Client: A tryptophan sits among histidines and phenylalanines at this site on quercetin 2,3-dioxygenase from Actinomycetes. I have a 64-residue minibinder designed against it.

Target: MDIRRADERYQGGDPAAGIESRHAFSFGSHYDPDNLRFGAVLACNEERLAPGAGFDEHPHSHTEIVTWVVEGELTHRDSTGHESVVRHGDVQRLSSAGGVRHVERNDGPEPLTFIQMWLAPLRPGGDPFYEVVHGIADSTPYAVPEAGAMLHVRRLGPGERTAVPDAAYAYVHVVRGEVRLDGETLGAGDAARITGAKGLEAEGVTRAELLVWEMT

Starting binder: RKKRARVLVDIENKDGEEIEIQQIFELDSDVLEELTEEDTKYILDILQKEHPEVKEEDLRVFFQ

Predicted starting complex, target first:
């Protein structure tokens, strides 16, 4: 199990524009040949946007993009005509395929924090696809079949346990609180990269929220 | 927000070993949705430190 701590993430963003970023993997101007990806995961970025800040219209292609809002509201508008507001508890997915453009902004009065995960598609091409699952339940995994991956959102009270799915690759990101996993304590922004995941459990040390990817 | 490019390389070296690279680069050029000569040199300078056999023709590029 490879533990990556929140303070080991690469610092990015554009502070003058109200954007602060933390990158778990090589991204932008940060190149570490030993930290390019894990399983299907190419990026796991924590983005902090001041009120009125955002990403103006920009392209995506050949990437599966899944977003989890931690605090605040994310406004999305794209070239296929979708408009939505994404809040904590929602799973947003943009399957960019052959190409799509979108705007991502904080149009609200409060700070916005979200976790955006980029996954490698198994095949190039196809048609773009956009979806928001509002208020996803812990019992409802979110499938990303284009990347051979499934997202589990897990909310734990103190002493509560949840299974890490058995998988060739599992990626655990702690959104909030603290958990114990395989004898290690992980807090907010920490991640576990697990090859050959089998028989593992996470236990809440505090009230906690996890993003758990199972990948082939 | 800077221009971003996801660059993929999937080649086989002289010893028959597969080289598979994937990286998201931030680029300073004003030319949207294409690589300039400066962008290409920047990317190759980074990738060739680990894999000197990588050539411009090996790059597959997806703008982000």
């Amino acid at each position: 199990m490879d533990i990556r701590r929140a303070d080991e993430r690469y610092q990015g963003g554009d502070p003058a524009a109200g954007i602060e970023s933390r990158h778990a993997f090589s991204f932008g101007s940060h190149y570490d040949p030993d930290n390019l990806r894990f399983g299907a995961v190419l990026a796991c970025n924590e983005e902090r946007l001041a009120p009125g800040a955002g990403f103006d219209e920009h392209p995506h292609s050949h990437t599966e993009i899944v977003t989890w809002v931690v605090e605040g509201e994310l406004t999305h508008r794209d070239s296929t005509g979708h408009e939505s507001v994404v809040r904590h508890g929602d799973v947003q997915r943009l399957s960019s395929a052959g190409g799509v453009r979108h705007v991502e902004r904080n149009d609200g009065p409060e700070p916005l924090t979200f976790i955006q995960m980029w996954l490698a598609p198994l095949r190039p091409g196809g048609d773009p696809f956009y979806e928001v699952v509002h208020g996803i339940a812990d019992s409802t995994p979110y499938a990303v079949p284009e990347a051979g991956a499934m997202l589990h959102v897990r909310r734990l009270g103190p002493g509560e346990r949840t299974a890490v799915p058995d998988a060739a690759y599992a990626y655990v990101h702690v959104v909030r609180g603290e958990v114990r996993l395989d004898g290690e304590t992980l807090g907010a922004g920490d991640a576990a990269r697990i090859t050959g995941a089998k028989g593992l459990e996470a236990e809440g040390v505090t009230r906690a929220e996890l993003l758990v990817w199972e990948m082939t | 927000r800077k221009k971003r490019a996801r660059v993929l390389v999937d080649i086989e070296n002289k010893d028959g070993e597969e080289i598979e690279i994937q990286q998201i680069f931030e680029l300073d050029s004003d030319v949207l949705e294409e690589l300039t000569e400066e962008d290409t040199k920047y990317i190759l300078d980074i990738l060739q430190k680990e894999h000197p056999e990588v050539k411009e023709e090996d790059l597959r590029v997806f703008f982000q």

Consultant: That is target W118, against which binder I24 and Q64 rest. All the structures and binding effects here are computed, not measured, and may be mistaken.

Client: Does the binder swap E26L weaken the interaction?

Consultant: Yes, it is predicted to weaken. E26, on the binder's second strand, lies against target G28. With leucine there is no reliable bound arrangement, so the cause is unclear. The start remains the working design.

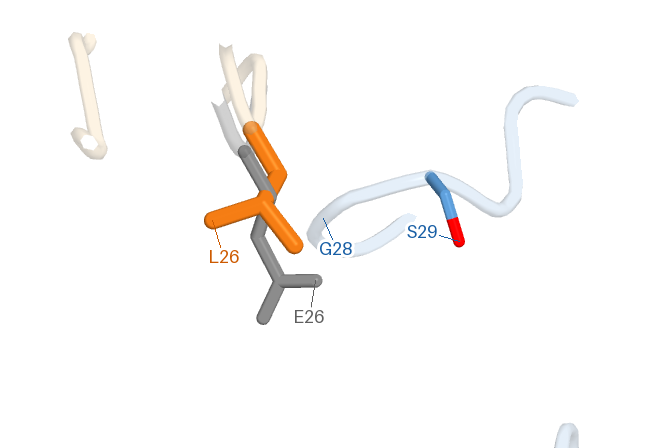
E26L beside target G28 and S29, with the old side chain gray, the new one orange and target residues blue. In every panel, a dashed line is a polar contact in that particular model; some don't hold up in repeat predictions, and the text doesn't count them.

Client: Does Q22T weaken or strengthen the grip?

Consultant: It greatly strengthens the predicted grip. On the second strand, Q22 leans on target L42, whereas threonine only grazes target L36, R37 and L42. Those contacts don't explain the gain, though threonine's branched side chain generally suits strands and may steady this one. This mutant becomes the working design.

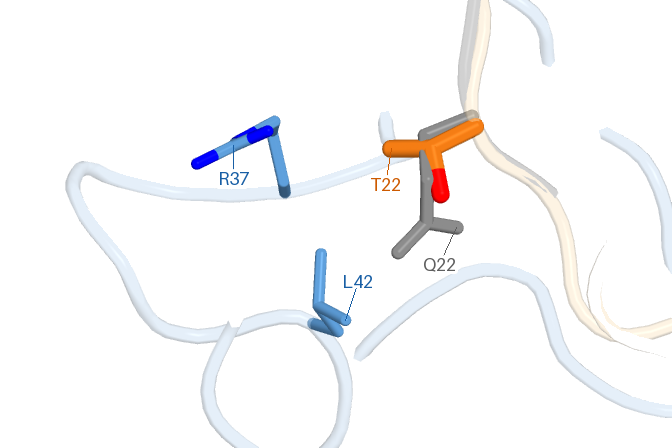
Q22T with target R37 and L42.

Client: Evaluate Q64H: better binder, worse or equivalent?

Consultant: Worse, as modelled. Q64, the binder's last residue, hydrogen-bonds to target H60, T63 and the S61 backbone while resting against H60 and W118. Histidine keeps that packing but, of those bonds, only the one to H60. Binder R6 gains a bond to target T63, yet binder F63 loses its backbone bond to target S61. Glutamine's flexible amide seems to fit this network better, and it stays.

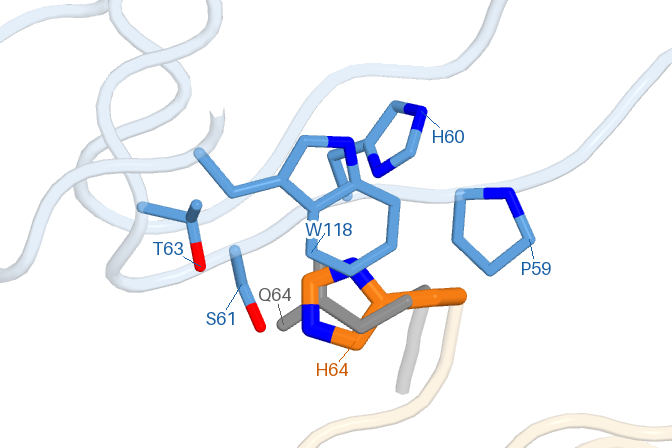
Q64H among target H60, S61, T63 and W118.

Client: Should I expect E34K to boost binding?

Consultant: No, expect a steep decline. E34 sits in a binder loop with no lasting target contact, and the lysine mutant cannot be placed with confidence. Reversing the charge might disturb the binder itself, but the contacts offer no explanation. E34 stays.

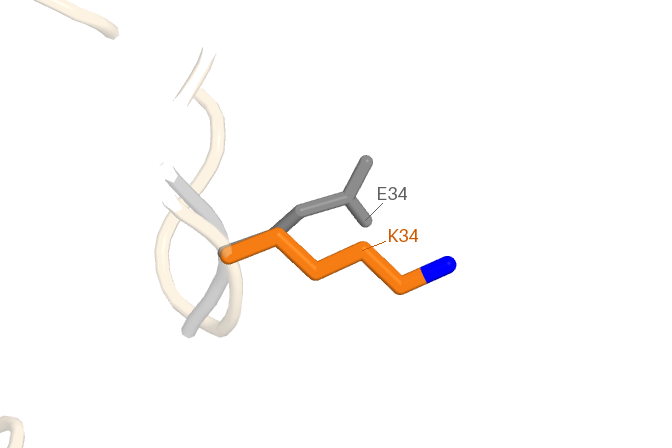
E34K laid onto the working design's pose, with no target residue near enough to draw.

Client: Determine whether binding rises after Q64W.

Consultant: No, predicted binding falls sharply, and no dependable complex emerges. Tryptophan is probably too bulky for the space by target H60 and W118, and it cannot reproduce the amide's hydrogen bonds. Glutamine is kept.

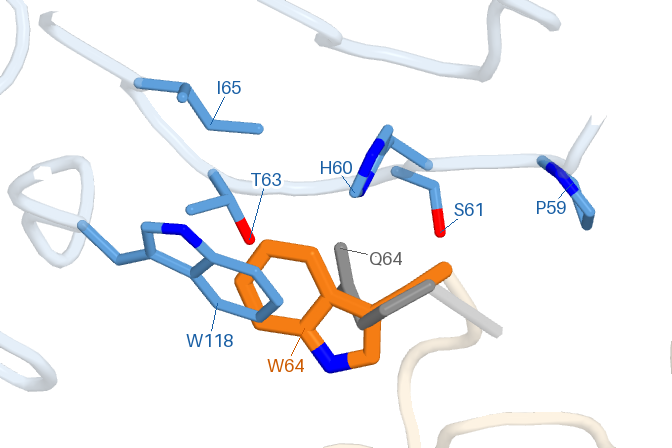
Q64W among target H60, S61, T63 and W118.

Client: Does F62Y weaken the interaction?

Consultant: No, the modelled interaction tightens. Either ring, on the binder's third strand, lies against target H62. Tyrosine's hydroxyl may suit these polar surroundings, although no new hydrogen bond appears to account for the gain. F62Y joins Q22T in the working design.

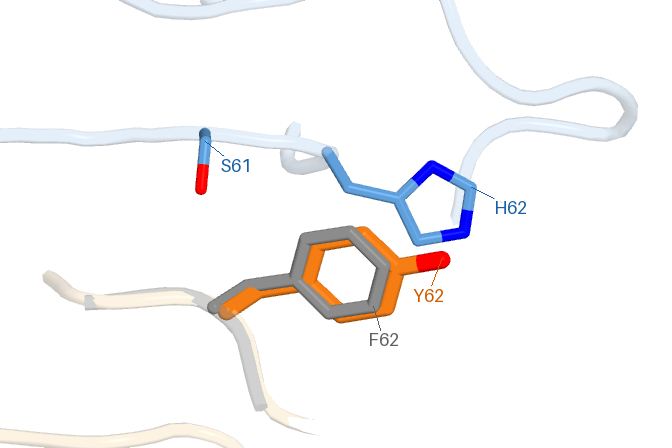
F62Y beside target S61 and H62.

Client: What does Y62M do to the grip?

Consultant: It weakens it greatly in the prediction. Methionine still meets target H62, while binder E33 loses touch with target P59. Since both phenylalanine and tyrosine fare better, a flat ring probably suits that histidine more than a flexible chain does. Y62 stays.

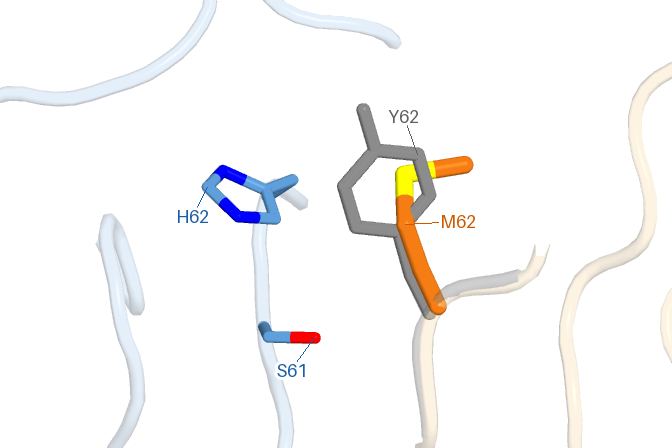
Y62M beside target S61 and H62.

Client: Is the R4Q mutant better, worse or equivalent?

Consultant: It is predicted to be much worse. R4, on the binder's first strand, lies against target F27, and the glutamine mutant has no trustworthy placement. Arginine's long chain and flat, charged tip often pair well with aromatic rings, which may be what is missing. The swap is dropped.

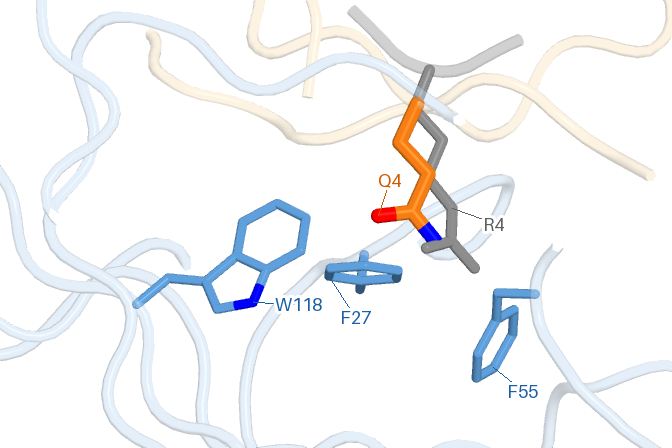
R4Q with target F27, F55 and W118.

Client: Should I expect a boost from R1M?

Consultant: Yes, a boost is predicted. At the binder's first position, methionine touches target F55 and H58 just as arginine does, and binder R4 now also reaches target W118. An uncharged, greasy chain may settle more comfortably on those rings. The working design is now R1M/Q22T/F62Y.

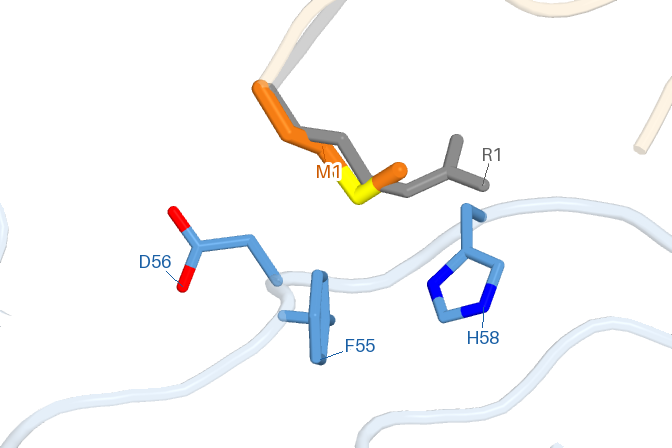
R1M with target F55, D56 and H58.

Client: Determine whether binding rises after R6L.

Consultant: No, computed binding stays about flat. R6, on the first strand, touches target L42 and hydrogen-bonds to the target H62 backbone, but sits near the positive target R37. Leucine keeps only the L42 contact, and binder R4 slips off target W118. Relief from charge repulsion may offset those losses. R6 is retained.

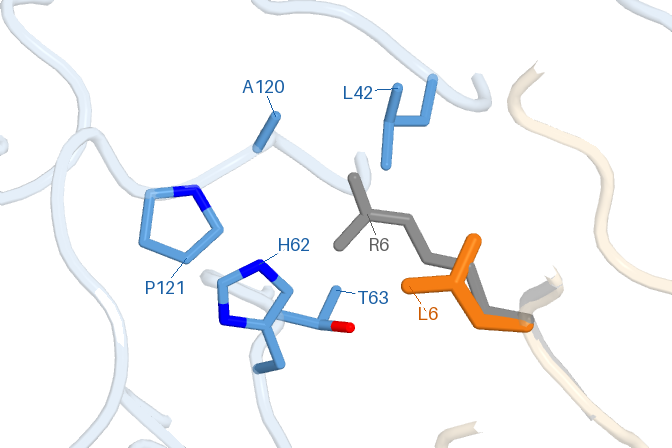
R6L with target L42, H62 and T63.

Client: Does R6N weaken the interaction?

Consultant: Yes, severely, according to the prediction. Asparagine hardly reaches target L42 and lacks the bond to target H62. Binder M1 also leaves target F55 and H58, although binder E33 gains a salt bridge to target R101. Given leucine's result, a short polar chain probably offers too little nonpolar surface. The working design stands.

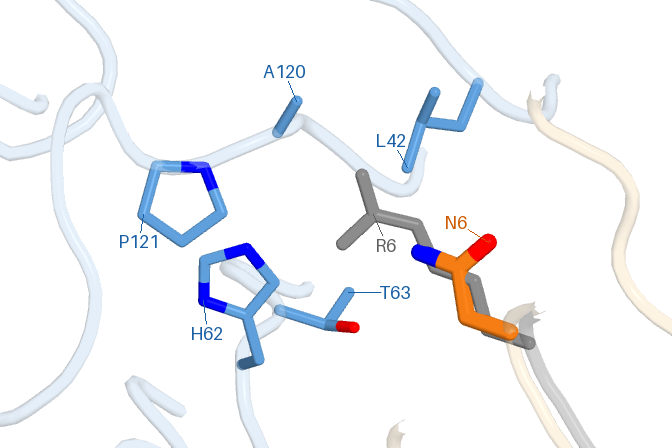
R6N with target L42, H62 and T63.

Client: With M1 now present, does R4Q weaken or strengthen the grip?

Consultant: It weakens the predicted grip. This time the contacts can be read: glutamine holds on to target F27 but misses W118, whereas arginine spans both. That suggests reach matters, and R4 stays.

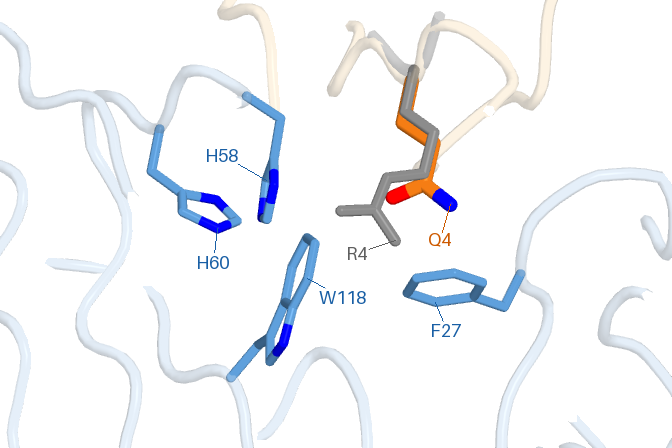
R4Q with target F27, H58, H60 and W118.

Client: Evaluate R6M: better, worse or equivalent?

Consultant: Roughly equivalent, as modelled. Methionine rests against target H62, giving up arginine's hydrogen bond, its contact with target L42 and its closeness to target R37. Binder E26 gains a backbone bond to target G28. A sizeable nonpolar stretch appears sufficient here, but with no clear gain, R6 remains.

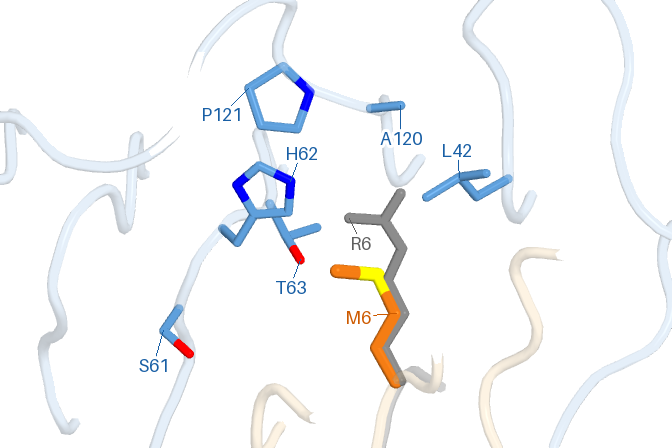
R6M with target L42, S61, H62 and T63.

Client: Should I expect R4Y to boost binding?

Consultant: No, expect a large drop. Arginine's contacts with target F27 and W118 give way to an uncertain docking. A rigid ring may be unable to follow arginine's path across those residues, though that is conjecture. The swap is set aside.

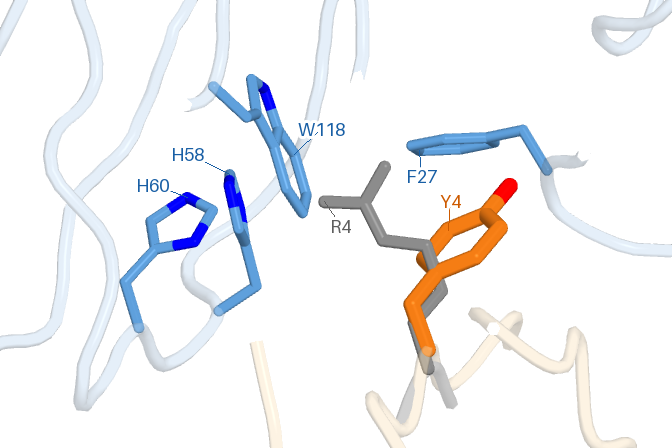
R4Y laid onto the working design's pose, with target F27, H58, H60 and W118.

Client: Determine whether binding rises after R4M.

Consultant: No, it is predicted to fall. Like glutamine, methionine keeps target F27 and loses W118, even as binder E26 gains a backbone bond to target G28. A flexible, greasy chain apparently cannot replace arginine's reach and charged tip, so R4 is kept.

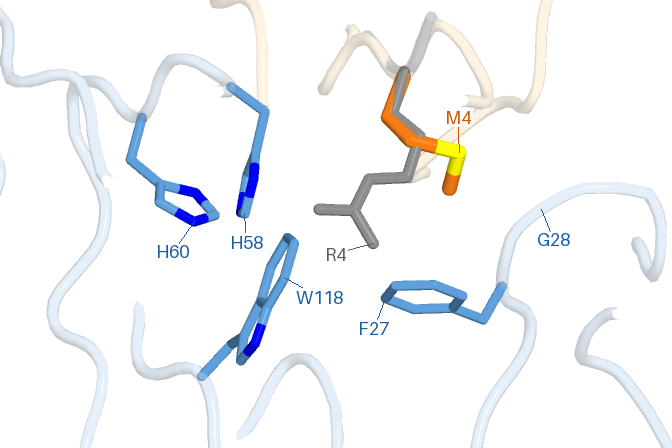
R4M with target F27, G28 and W118.

Client: Which design comes out best, and what does this target want?

Consultant: R1M/Q22T/F62Y, which is predicted to bind far better than the start.

Its sequence: MKKRARVLVDIENKDGEEIEITQIFELDSDVLEELTEEDTKYILDILQKEHPEVKEEDLRVYFQ

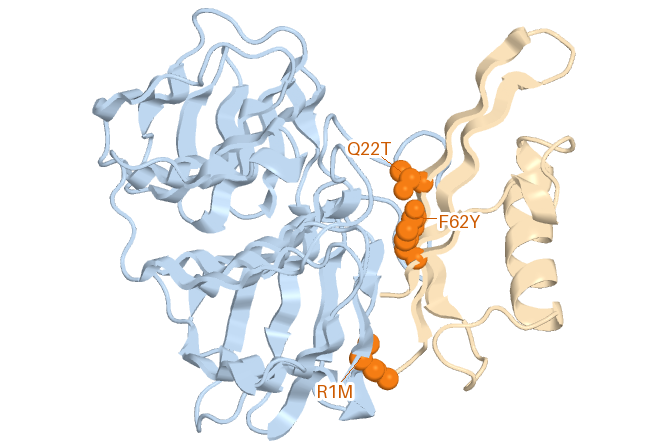
The whole final complex, with the target pale blue, the binder pale orange and side chains that differ from the start as orange spheres.

The predictions favor methionine at binder position 1 against target F55 and H58, arginine at 4 across target F27 and W118, and threonine at 22 beside target R37. They also favor a ring at 62, preferably tyrosine, on target H62, and glutamine at 64 bonding to target H60, S61 and T63. Position 6 accepts arginine, leucine or methionine.

Binder I24 and F63 supply backbone bonds to target G28 and S61, and binder Q23, I46 and L47 gather around target Y31, though no mutant tests them.

The predictions argue against glutamine, methionine or tyrosine at 4, asparagine at 6, leucine at 26, lysine at 34, methionine at 62, and either histidine or tryptophan at 64.